# Antibody changes against a Roadblock/LAMTOR2 domain

The target is a Roadblock/LAMTOR2 domain-containing protein from Methanomicrobiales.

Target sequence: MLKQILNKFLILHDVQAAIVIQENGEIIQSMKSGIMIKEELQEVIATIMLDSKKTAAQFGNASLSMVFVEFSDHFLILGPVMEEFYLVVIAKNTANIGQITYEMKKNQDAIVSLL

Starting antibody Fv, numbered sequentially along each chain: VH: QVQLVQSGAEMKKPGSSVKVSCKASGGSFRKSTFDWVRQAPGQGLEWMGGIFVILDKTKYAEKFQGRLTITADRATNTAYMELSSLRFEDTAIYYCARDLFDPFSEVDETYWGQGTLVTVSS VL: DIVMTQSPLSLPVTPGEPASISCRSNQSLLDSDGYSFINWYLQRPGQSPQVLIYFNSKRAPGVPDRFSGSGSGTDFTLKISRVEAEDVGVYYCMQATVVSYTFGPGTKVDIK

Co-folded model of the target and the binder:
């Protein structure tokens, strides 16, 4: 069910993980290929999303849409799916970000229906 | 090592209820989906429903809605199904299947219990 | 409910030769992105089922490369490139696109 939707991300070129995570840091579901996810990632994601929401609030009640974090060889792409829940995609920096973000937005309602 | 052990065979009368257990060992119990699949004698497989343990969310096949209840007990690492208003056609082997995920390892796998025969007869 | 059919219902095979099992739905099984959520299972004699293929074409862990799945919409195929004696059993397709999920009737694979 939720794994099926997350598999749509894993078939995209250079995507290595798709994760649904709760605001309290608990990973609800993940799919991954060829990557190790450290436990500390949970706290880091929660901090990033909280601060990003605060930043968005400074621009006249704008809703947070997406957060991008680029490392030297990877992207971390985060987006809220509903209150308290985030979708996180981890990909190589050669991935098609536009395709990934399109799929994140397109599948948002389906993910919400399973939460 | 992950294992699923189901409760023993049951003999039931029409109109009664049966509760089948599926005890899981290995992996994080809450990071699991449990599905129930039955197989009538000489017949194929039939999906009945499932539970996503971490969110305590259930789904049921429409045909079982109203008489099937699926639960999970985190204290005993056991998933349950209870089927009420039993009929002769409910005679089947009932399987539990576990999809276990571990976000911090390479392994995502599906495991099956040994099956539980439920016989409904007068 | 979505009805799944399989062809053939009985498939005698010779070890070392290829085998192919067809699965069809009475409705198109495409989600909003054009994907079909089809699983394939093997039930060996006297055993519980096991998943071979999920997400139409993705092999479950530990499943040999000789198994492959394909198809879209209403027509799906499981192929075994070189049948082995251990491949005997009943093969089921299942659609997991629309709740209630439904299995095909099974294809019994036996050695000739």
């Amino acid at each position: 069910m939720l794994k099926q939707i997350l598999n749509k991300f894993l078939i995209l070129h250079d995507v290595q993980a798709a994760i649904v995570i709760q605001e309290n840091g608990e990973i609800i579901q993940s799919m991954k290929s060829g990557i190790m996810i450290k436990e500390e990632l949970q706290e880091v994601i929660a901090t990033i999303m909280l601060d990003s929401k605060k930043t968005a609030a400074q621009f006249g009640n704008a809703s947070l849409s997406m957060v991008f974090v680029e490392f030297s060889d990877h992207f971390l792409i985060l987006g809220p799916v509903m209150e308290e829940f985030y979708l996180v995609v981890i990909a190589k920096n050669t991935a098609n970000i536009g395709q990934i973000t399109y799929e994140m937005k397109k599948n948002q309602d389906a993910i919400v229906s399973l939460l | 090592q992950v294992q699923l052990v189901q409760s023993g065979a049951e003999m039931k009368k029409p109109g009664s209820s049966v509760k089948v257990s599926c005890k899981a060992s290995g992996g994080s119990f809450r990071k699991s989906t449990f599905d129930w699949v039955r197989q009538a004698p000489g017949q194929g497989l039939e999906w009945m429903g499932g539970i996503f343990v971490i969110l305590d969310k259930t789904k049921y096949a429409e045909k079982f809605q109203g008489r099937l209840t699926i639960t999970a007990d985190r204290a005993t690492n056991t998933a349950y199904m209870e089927l009420s208003s039993l009929r002769f056609e409910d005679t089947a082997i009932y399987y539990c299947a576990r999809d276990l995920f571990d976000p911090f390892s390479e392994v995502d796998e599906t495991y099956w219990g040994q099956g539980t025969l439920v016989t409904v007869s007068s | 409910d979505i009805v799944m059919t399989q062809s053939p219902l009985s498939l005698p095979v010779t070890p070392g030769e290829p085998a192919s099992i067809s699965c069809r739905s009475n409705q198109s099984l495409l989600d909003s992105d054009g994907y079909s959520f089809i699983n394939w299972y093997l039930q060996r004699p006297g055993q519980s089922p096991q998943v071979l293929i999920y997400f139409n074409s993705k092999r479950a862990p530990g499943v040999p490369d000789r198994f492959s799945g394909s198809g879209s919409g209403t027509d799906f195929t499981l192929k075994i490139s070189r049948v082995e004696a251990e491949d005997v059993g009943v093969y089921y397709c299942m659609q997991a696109t629309v709740v209630s999920y439904t299995f095909g009737p099974g294809t019994k694979v036996d050695i000739k």

All structures and binding effects here are computed, not measured.

## Light F37W/V99A

Does light F37W/V99A help, hurt or make no difference?

Prediction: It hurts.

In CDR-L1, the larger ring keeps target Q4 and K8 and adds N7, while light 99 has no steady contact in either form. Elsewhere, a salt bridge to target K32 appears, but contacts with target F85, I37 and N107 disappear, perhaps outweighing the additions. The starting design remains the parent.

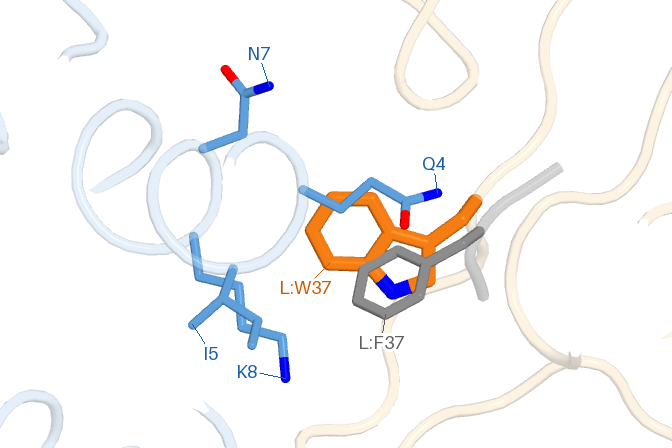
Light F37W beside target Q4, N7 and K8, with the old side chain gray, the new one orange and the target blue. Throughout, dashed lines are the polar contacts of just the one model drawn; the discussion ignores those that don't recur across predictions.

## Heavy D35S, light F37P

Is heavy D35S with light F37P a better, worse or equivalent binder?

Prediction: About equivalent, so the parent stays.

Heavy D35 only grazed target M1, and serine makes no steady contact. Light P37 keeps target Q4 but loses K8. Nearby, light Y35 gains packing and a hydrogen bond with target Q4, which may compensate.

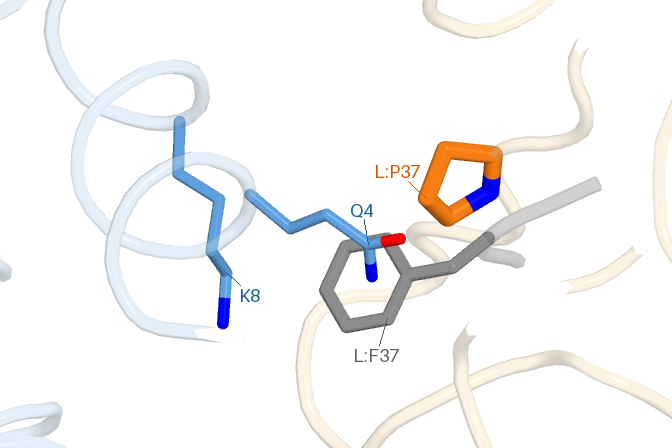
Light F37P with target Q4 and K8.

## Heavy F104D, light D31Y

Which binds more strongly, the parent or heavy F104D with light D31Y?

Prediction: They look equivalent, and the parent is kept.

Heavy 104, in CDR-H3, gives up packing against target I27, I37, K38, E39 and Q42. Light 31 trades its salt bridge with target K8 for packing on D109 and A110. The antibody sits differently, so the tie does not show that the old contacts are dispensable.

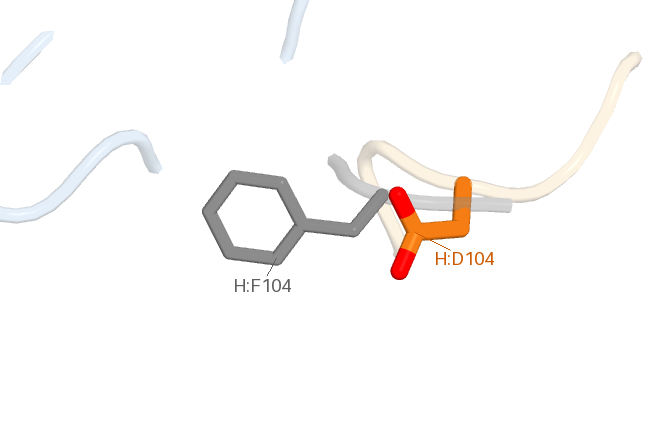
Heavy F104D, with the old binder overlaid on the new pose and no target residue close enough to draw.

## Heavy F101N, light F37W/V99A

Would heavy F101N with light F37W/V99A be a gain or a loss?

Prediction: A gain, and this mutant becomes the parent.

Heavy 101, in CDR-H3, exchanges packing on target strand residues I28 and Q29 for a hydrogen bond to helix residue K3. Light W37 again adds target N7. The light changes alone hurt, so heavy F101N makes the difference in this background, plausibly by giving the lysine a polar partner.

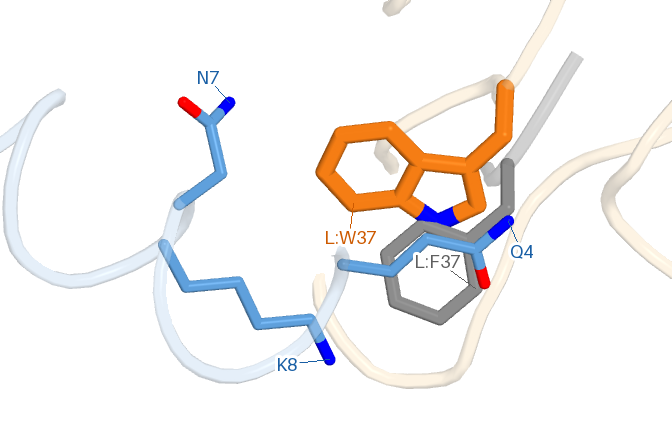
Light F37W with target Q4, N7 and K8.

## Light S100T/Y101F

Is light S100T/Y101F helpful, harmful or neutral?

Prediction: Helpful, and both changes carry forward.

In CDR-L3, light Y101 only brushed target M1 in the parent, whereas phenylalanine packs against it. Dropping the hydroxyl may suit the nonpolar methionine. Light 100 has no steady contact before or after, but its contribution cannot be separated.

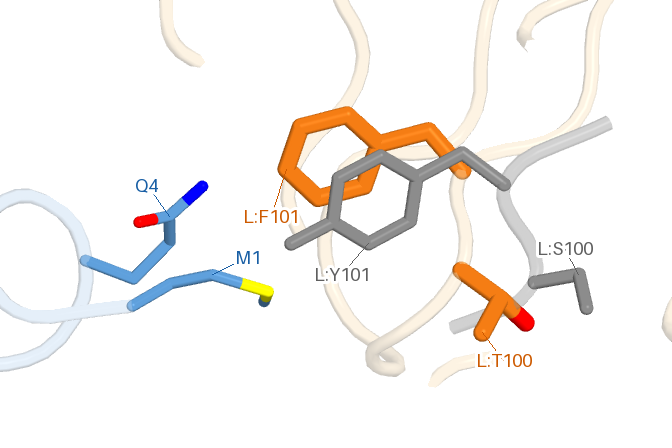
Light S100T/Y101F with target M1 and Q4.

## Heavy S105W, light F55E

Does heavy S105W with light F55E make a better, worse or equivalent binder?

Prediction: A far worse binder, so the parent stays.

Heavy 105 keeps its backbone hydrogen bond to target K32. Light F55, in CDR-L2, lay against target K3, Q4, N7 and M31, and glutamate holds none of them. Salt bridges to target K3 and K8 also go. Losing the ring is a plausible cause, though the bulky tryptophan may contribute.

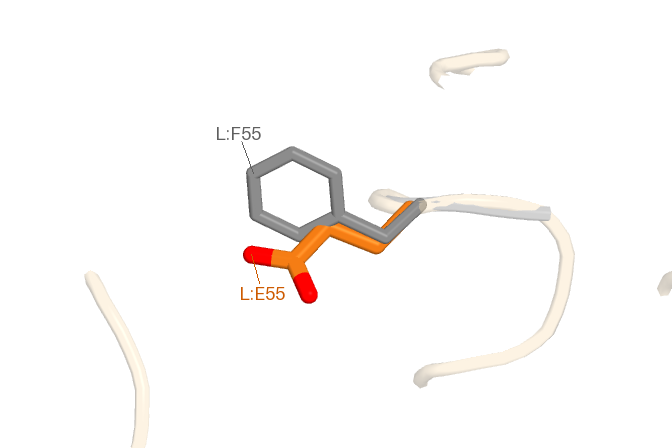
Light F55E, with the old binder overlaid on the new pose and no target residue within drawing range.

## Heavy N101Q/P103I

Which ranks higher for binding, heavy N101Q/P103I or the parent?

Prediction: The parent, by a wide margin, and it is retained.

The longer amide leaves target K3 to hydrogen-bond with Q29 and S30. Heavy I103 trades target I27 for I19, S30, K32 and I37. More contacts need not mean a better fit: the K3 bond, or proline's restraint on CDR-H3, may matter more.

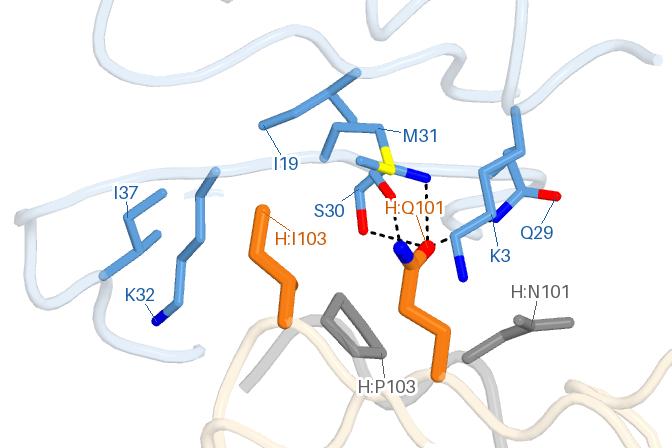
Heavy N101Q/P103I with target K3, I19, Q29, S30, K32 and I37.

## Light L29P/K58I

Would binding gain or lose from light L29P/K58I?

Prediction: It gains, making this mutant the parent.

Light 29 has no steady contact either way, and light 58 shifts from grazing target M31 and K32 to grazing N7. Light W37 gains a hydrogen bond to the target Q4 backbone and packing on K8. Proline may steady CDR-L1, or removing a lysine near target K32 may ease repulsion; neither change is tested alone.

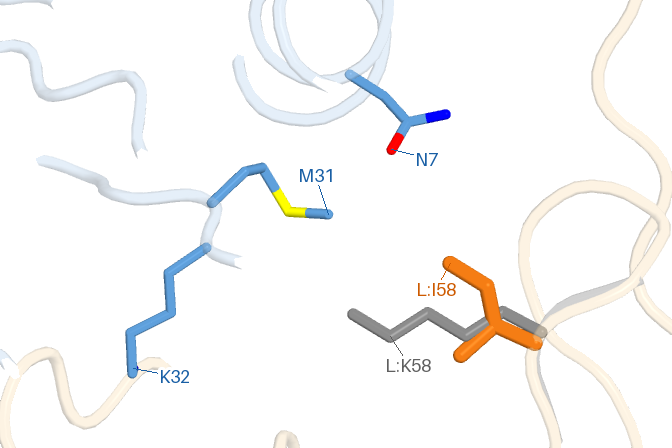
Light K58I with target N7, M31 and K32.

## Heavy F52I, light W37Q

Does heavy F52I with light W37Q help, hurt or leave binding alone?

Prediction: It hurts badly, and the parent stands.

Heavy 52, in CDR-H2, loses its packing on target I28 and Q29. Light Q37 keeps its contacts with target Q4 but loses N7, K8 and I11. Since proline was tolerated at light 37 in an earlier background, the heavy ring may be the costlier loss.

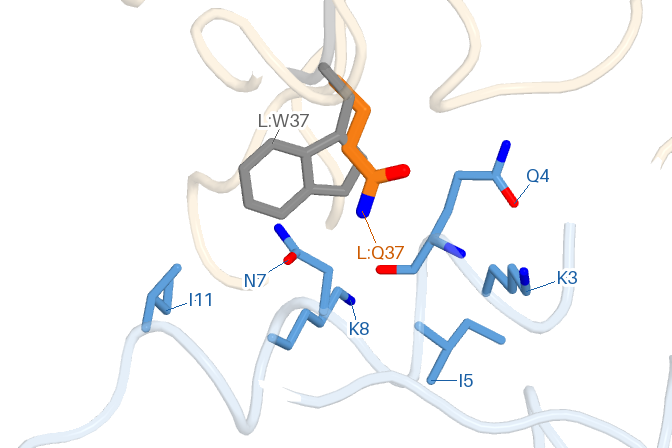
Light W37Q with target Q4, N7, K8 and I11.

## Heavy N101G, light F55T

Is heavy N101G with light F55T better, worse or equivalent?

Prediction: Much worse, so neither change is kept.

Glycine cannot supply the side-chain hydrogen bond to target K3. Threonine only skims target N7, where the ring also covered K3, Q4 and M31. A new salt bridge from heavy D99 to target K3 apparently cannot offset these losses.

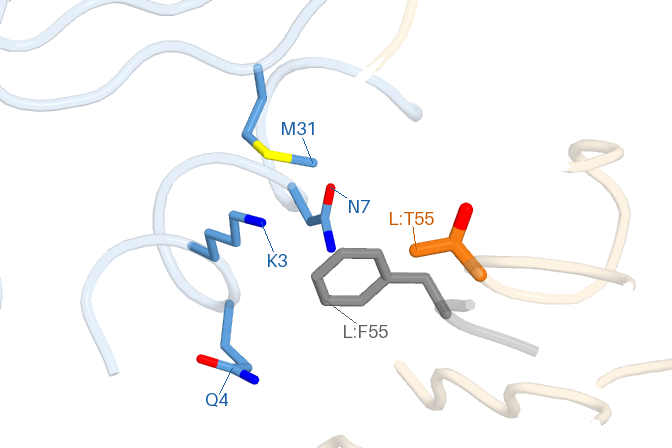
Light F55T with target K3, Q4, N7 and M31.

## Heavy D102R/S105G

Which is the stronger binder, the parent or heavy D102R/S105G?

Prediction: The parent, by far, and it stays.

Both positions keep their backbone hydrogen bonds to target K32, but neighboring heavy P103 loses its own, and heavy E106 leaves target M36. Arginine brings positive charge near a lysine and glycine adds flexibility, so either could unsettle CDR-H3.

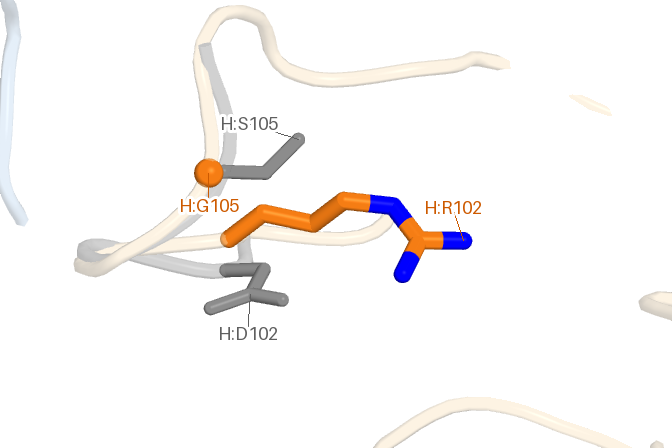
Heavy D102R/S105G, with no target residue near enough to draw.

## Heavy D102E, light F55I

Is heavy D102E with light F55I a gain or a loss?

Prediction: A large loss, leaving the parent in place.

Heavy E102 preserves the charge but loses the backbone bond to target K32. Light I55 remains hydrophobic yet only brushes target M31, abandoning K3, Q4 and N7. Salt bridges to target K8 and K106 also break. Shape seems to matter at one or both positions.

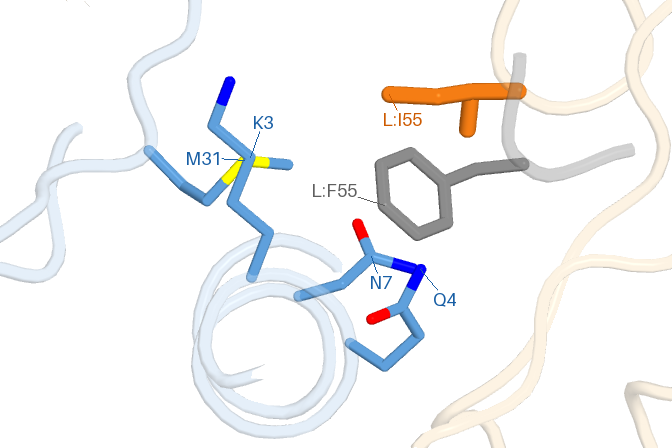
Light F55I with target K3, Q4, N7 and M31.

## Light D31G/D33S

Does light D31G/D33S help, hurt or prove neutral?

Prediction: It hurts greatly, and the parent is kept.

Both CDR-L1 aspartates formed salt bridges with target K8, and light D33 also paired with K106. The mutant adopts another pose, with light S33 just grazing target D109. These attractions probably outweigh the repulsion between light D33 and target E103.

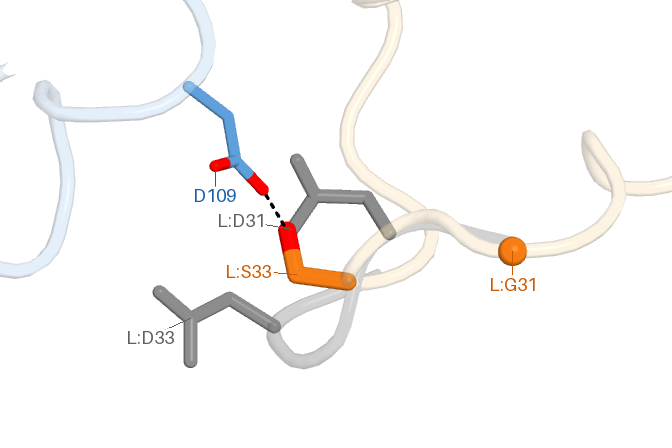
Light D31G/D33S near target D109, with the old binder overlaid on the new pose.

## Heavy R30K, light A99P

Is heavy R30K with light A99P a better, worse or equivalent binder?

Prediction: Roughly equivalent, so the parent remains.

In CDR-H1, lysine preserves the salt bridge to target E26, suggesting that either positive side chain serves. Light 99 still has no steady target contact.

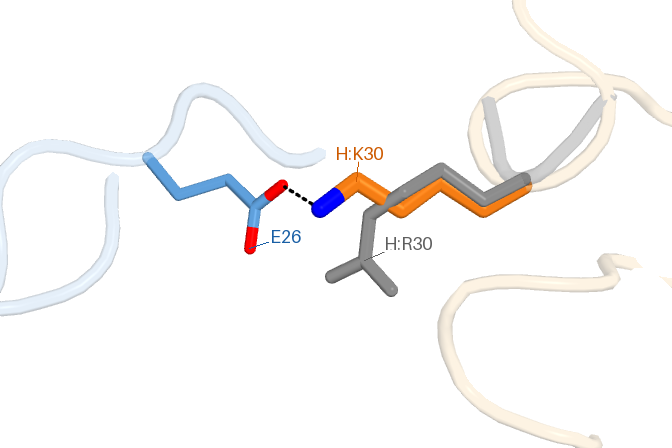
Heavy R30K with target E26.

## Heavy I54V/D102S, light D33E

Which binds more strongly, heavy I54V/D102S with light D33E, or the parent?

Prediction: The parent is much stronger, and is retained.

The smaller heavy V54 keeps target I28 but loses E26. Heavy S102 keeps the backbone bond to target K32 but lacks the negative charge. Light E33 pairs with target K106 and no longer with K8. Any of the three could be responsible.

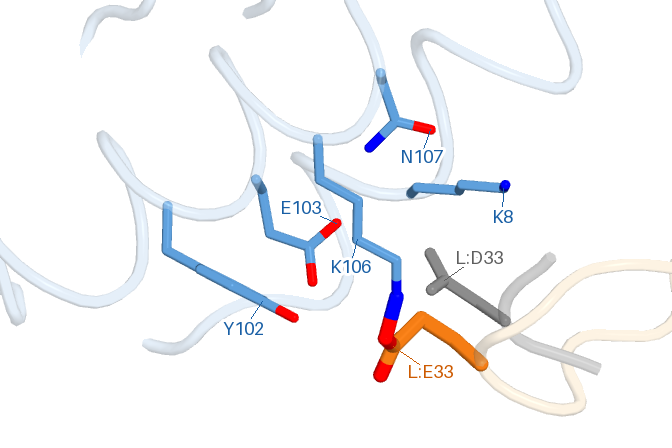
Light D33E with target K8, E103, K106 and N107.

## What this target wants from a binder

The best design carries heavy F101N and light L29P/F37W/K58I/V99A/S100T/Y101F. It is predicted to bind far better than the start, with a confidently modelled interface.

Final sequence: VH: QVQLVQSGAEMKKPGSSVKVSCKASGGSFRKSTFDWVRQAPGQGLEWMGGIFVILDKTKYAEKFQGRLTITADRATNTAYMELSSLRFEDTAIYYCARDLNDPFSEVDETYWGQGTLVTVSS VL: DIVMTQSPLSLPVTPGEPASISCRSNQSPLDSDGYSWINWYLQRPGQSPQVLIYFNSIRAPGVPDRFSGSGSGTDFTLKISRVEAEDVGVYYCMQATVATFTFGPGTKVDIK

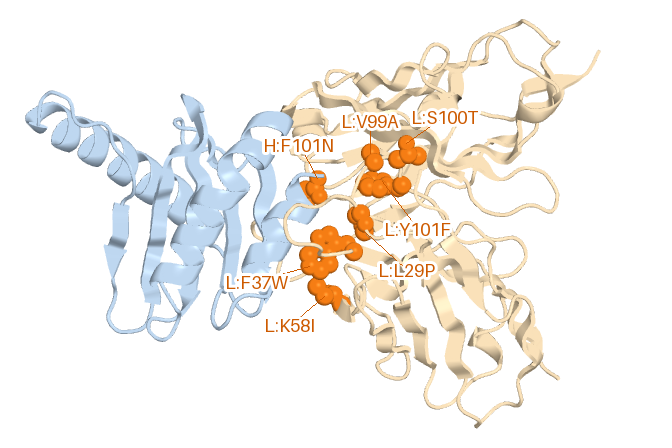
The final complex, with the target pale blue, the binder pale orange and side chains that differ from the start as orange spheres.

Along the target's N-terminal helix, the predictions favor aromatic packing from light Y35, W37 and F55, with light F101 against target M1. They also favor well-placed polar partners for target lysines: heavy N101 and D108 for K3, and light D31 and D33 for K8, the latter also reaching K106.

Around the target's strand, they favor nonpolar heavy F52, I54 and L55 against I28, and arginine or lysine at heavy 30 for target E26. Heavy D102, P103 and S105 hold target K32 through their backbones, while heavy F104 packs on target I27 and the stretch from I37 to Q42. Light 99 appears permissive.

The predictions argue against removing the light F55 ring, replacing heavy D102 or N101, or stripping both CDR-L1 aspartates, even where a substitution looks conservative. These changes all came in combinations, so the blame for any single one remains an inference.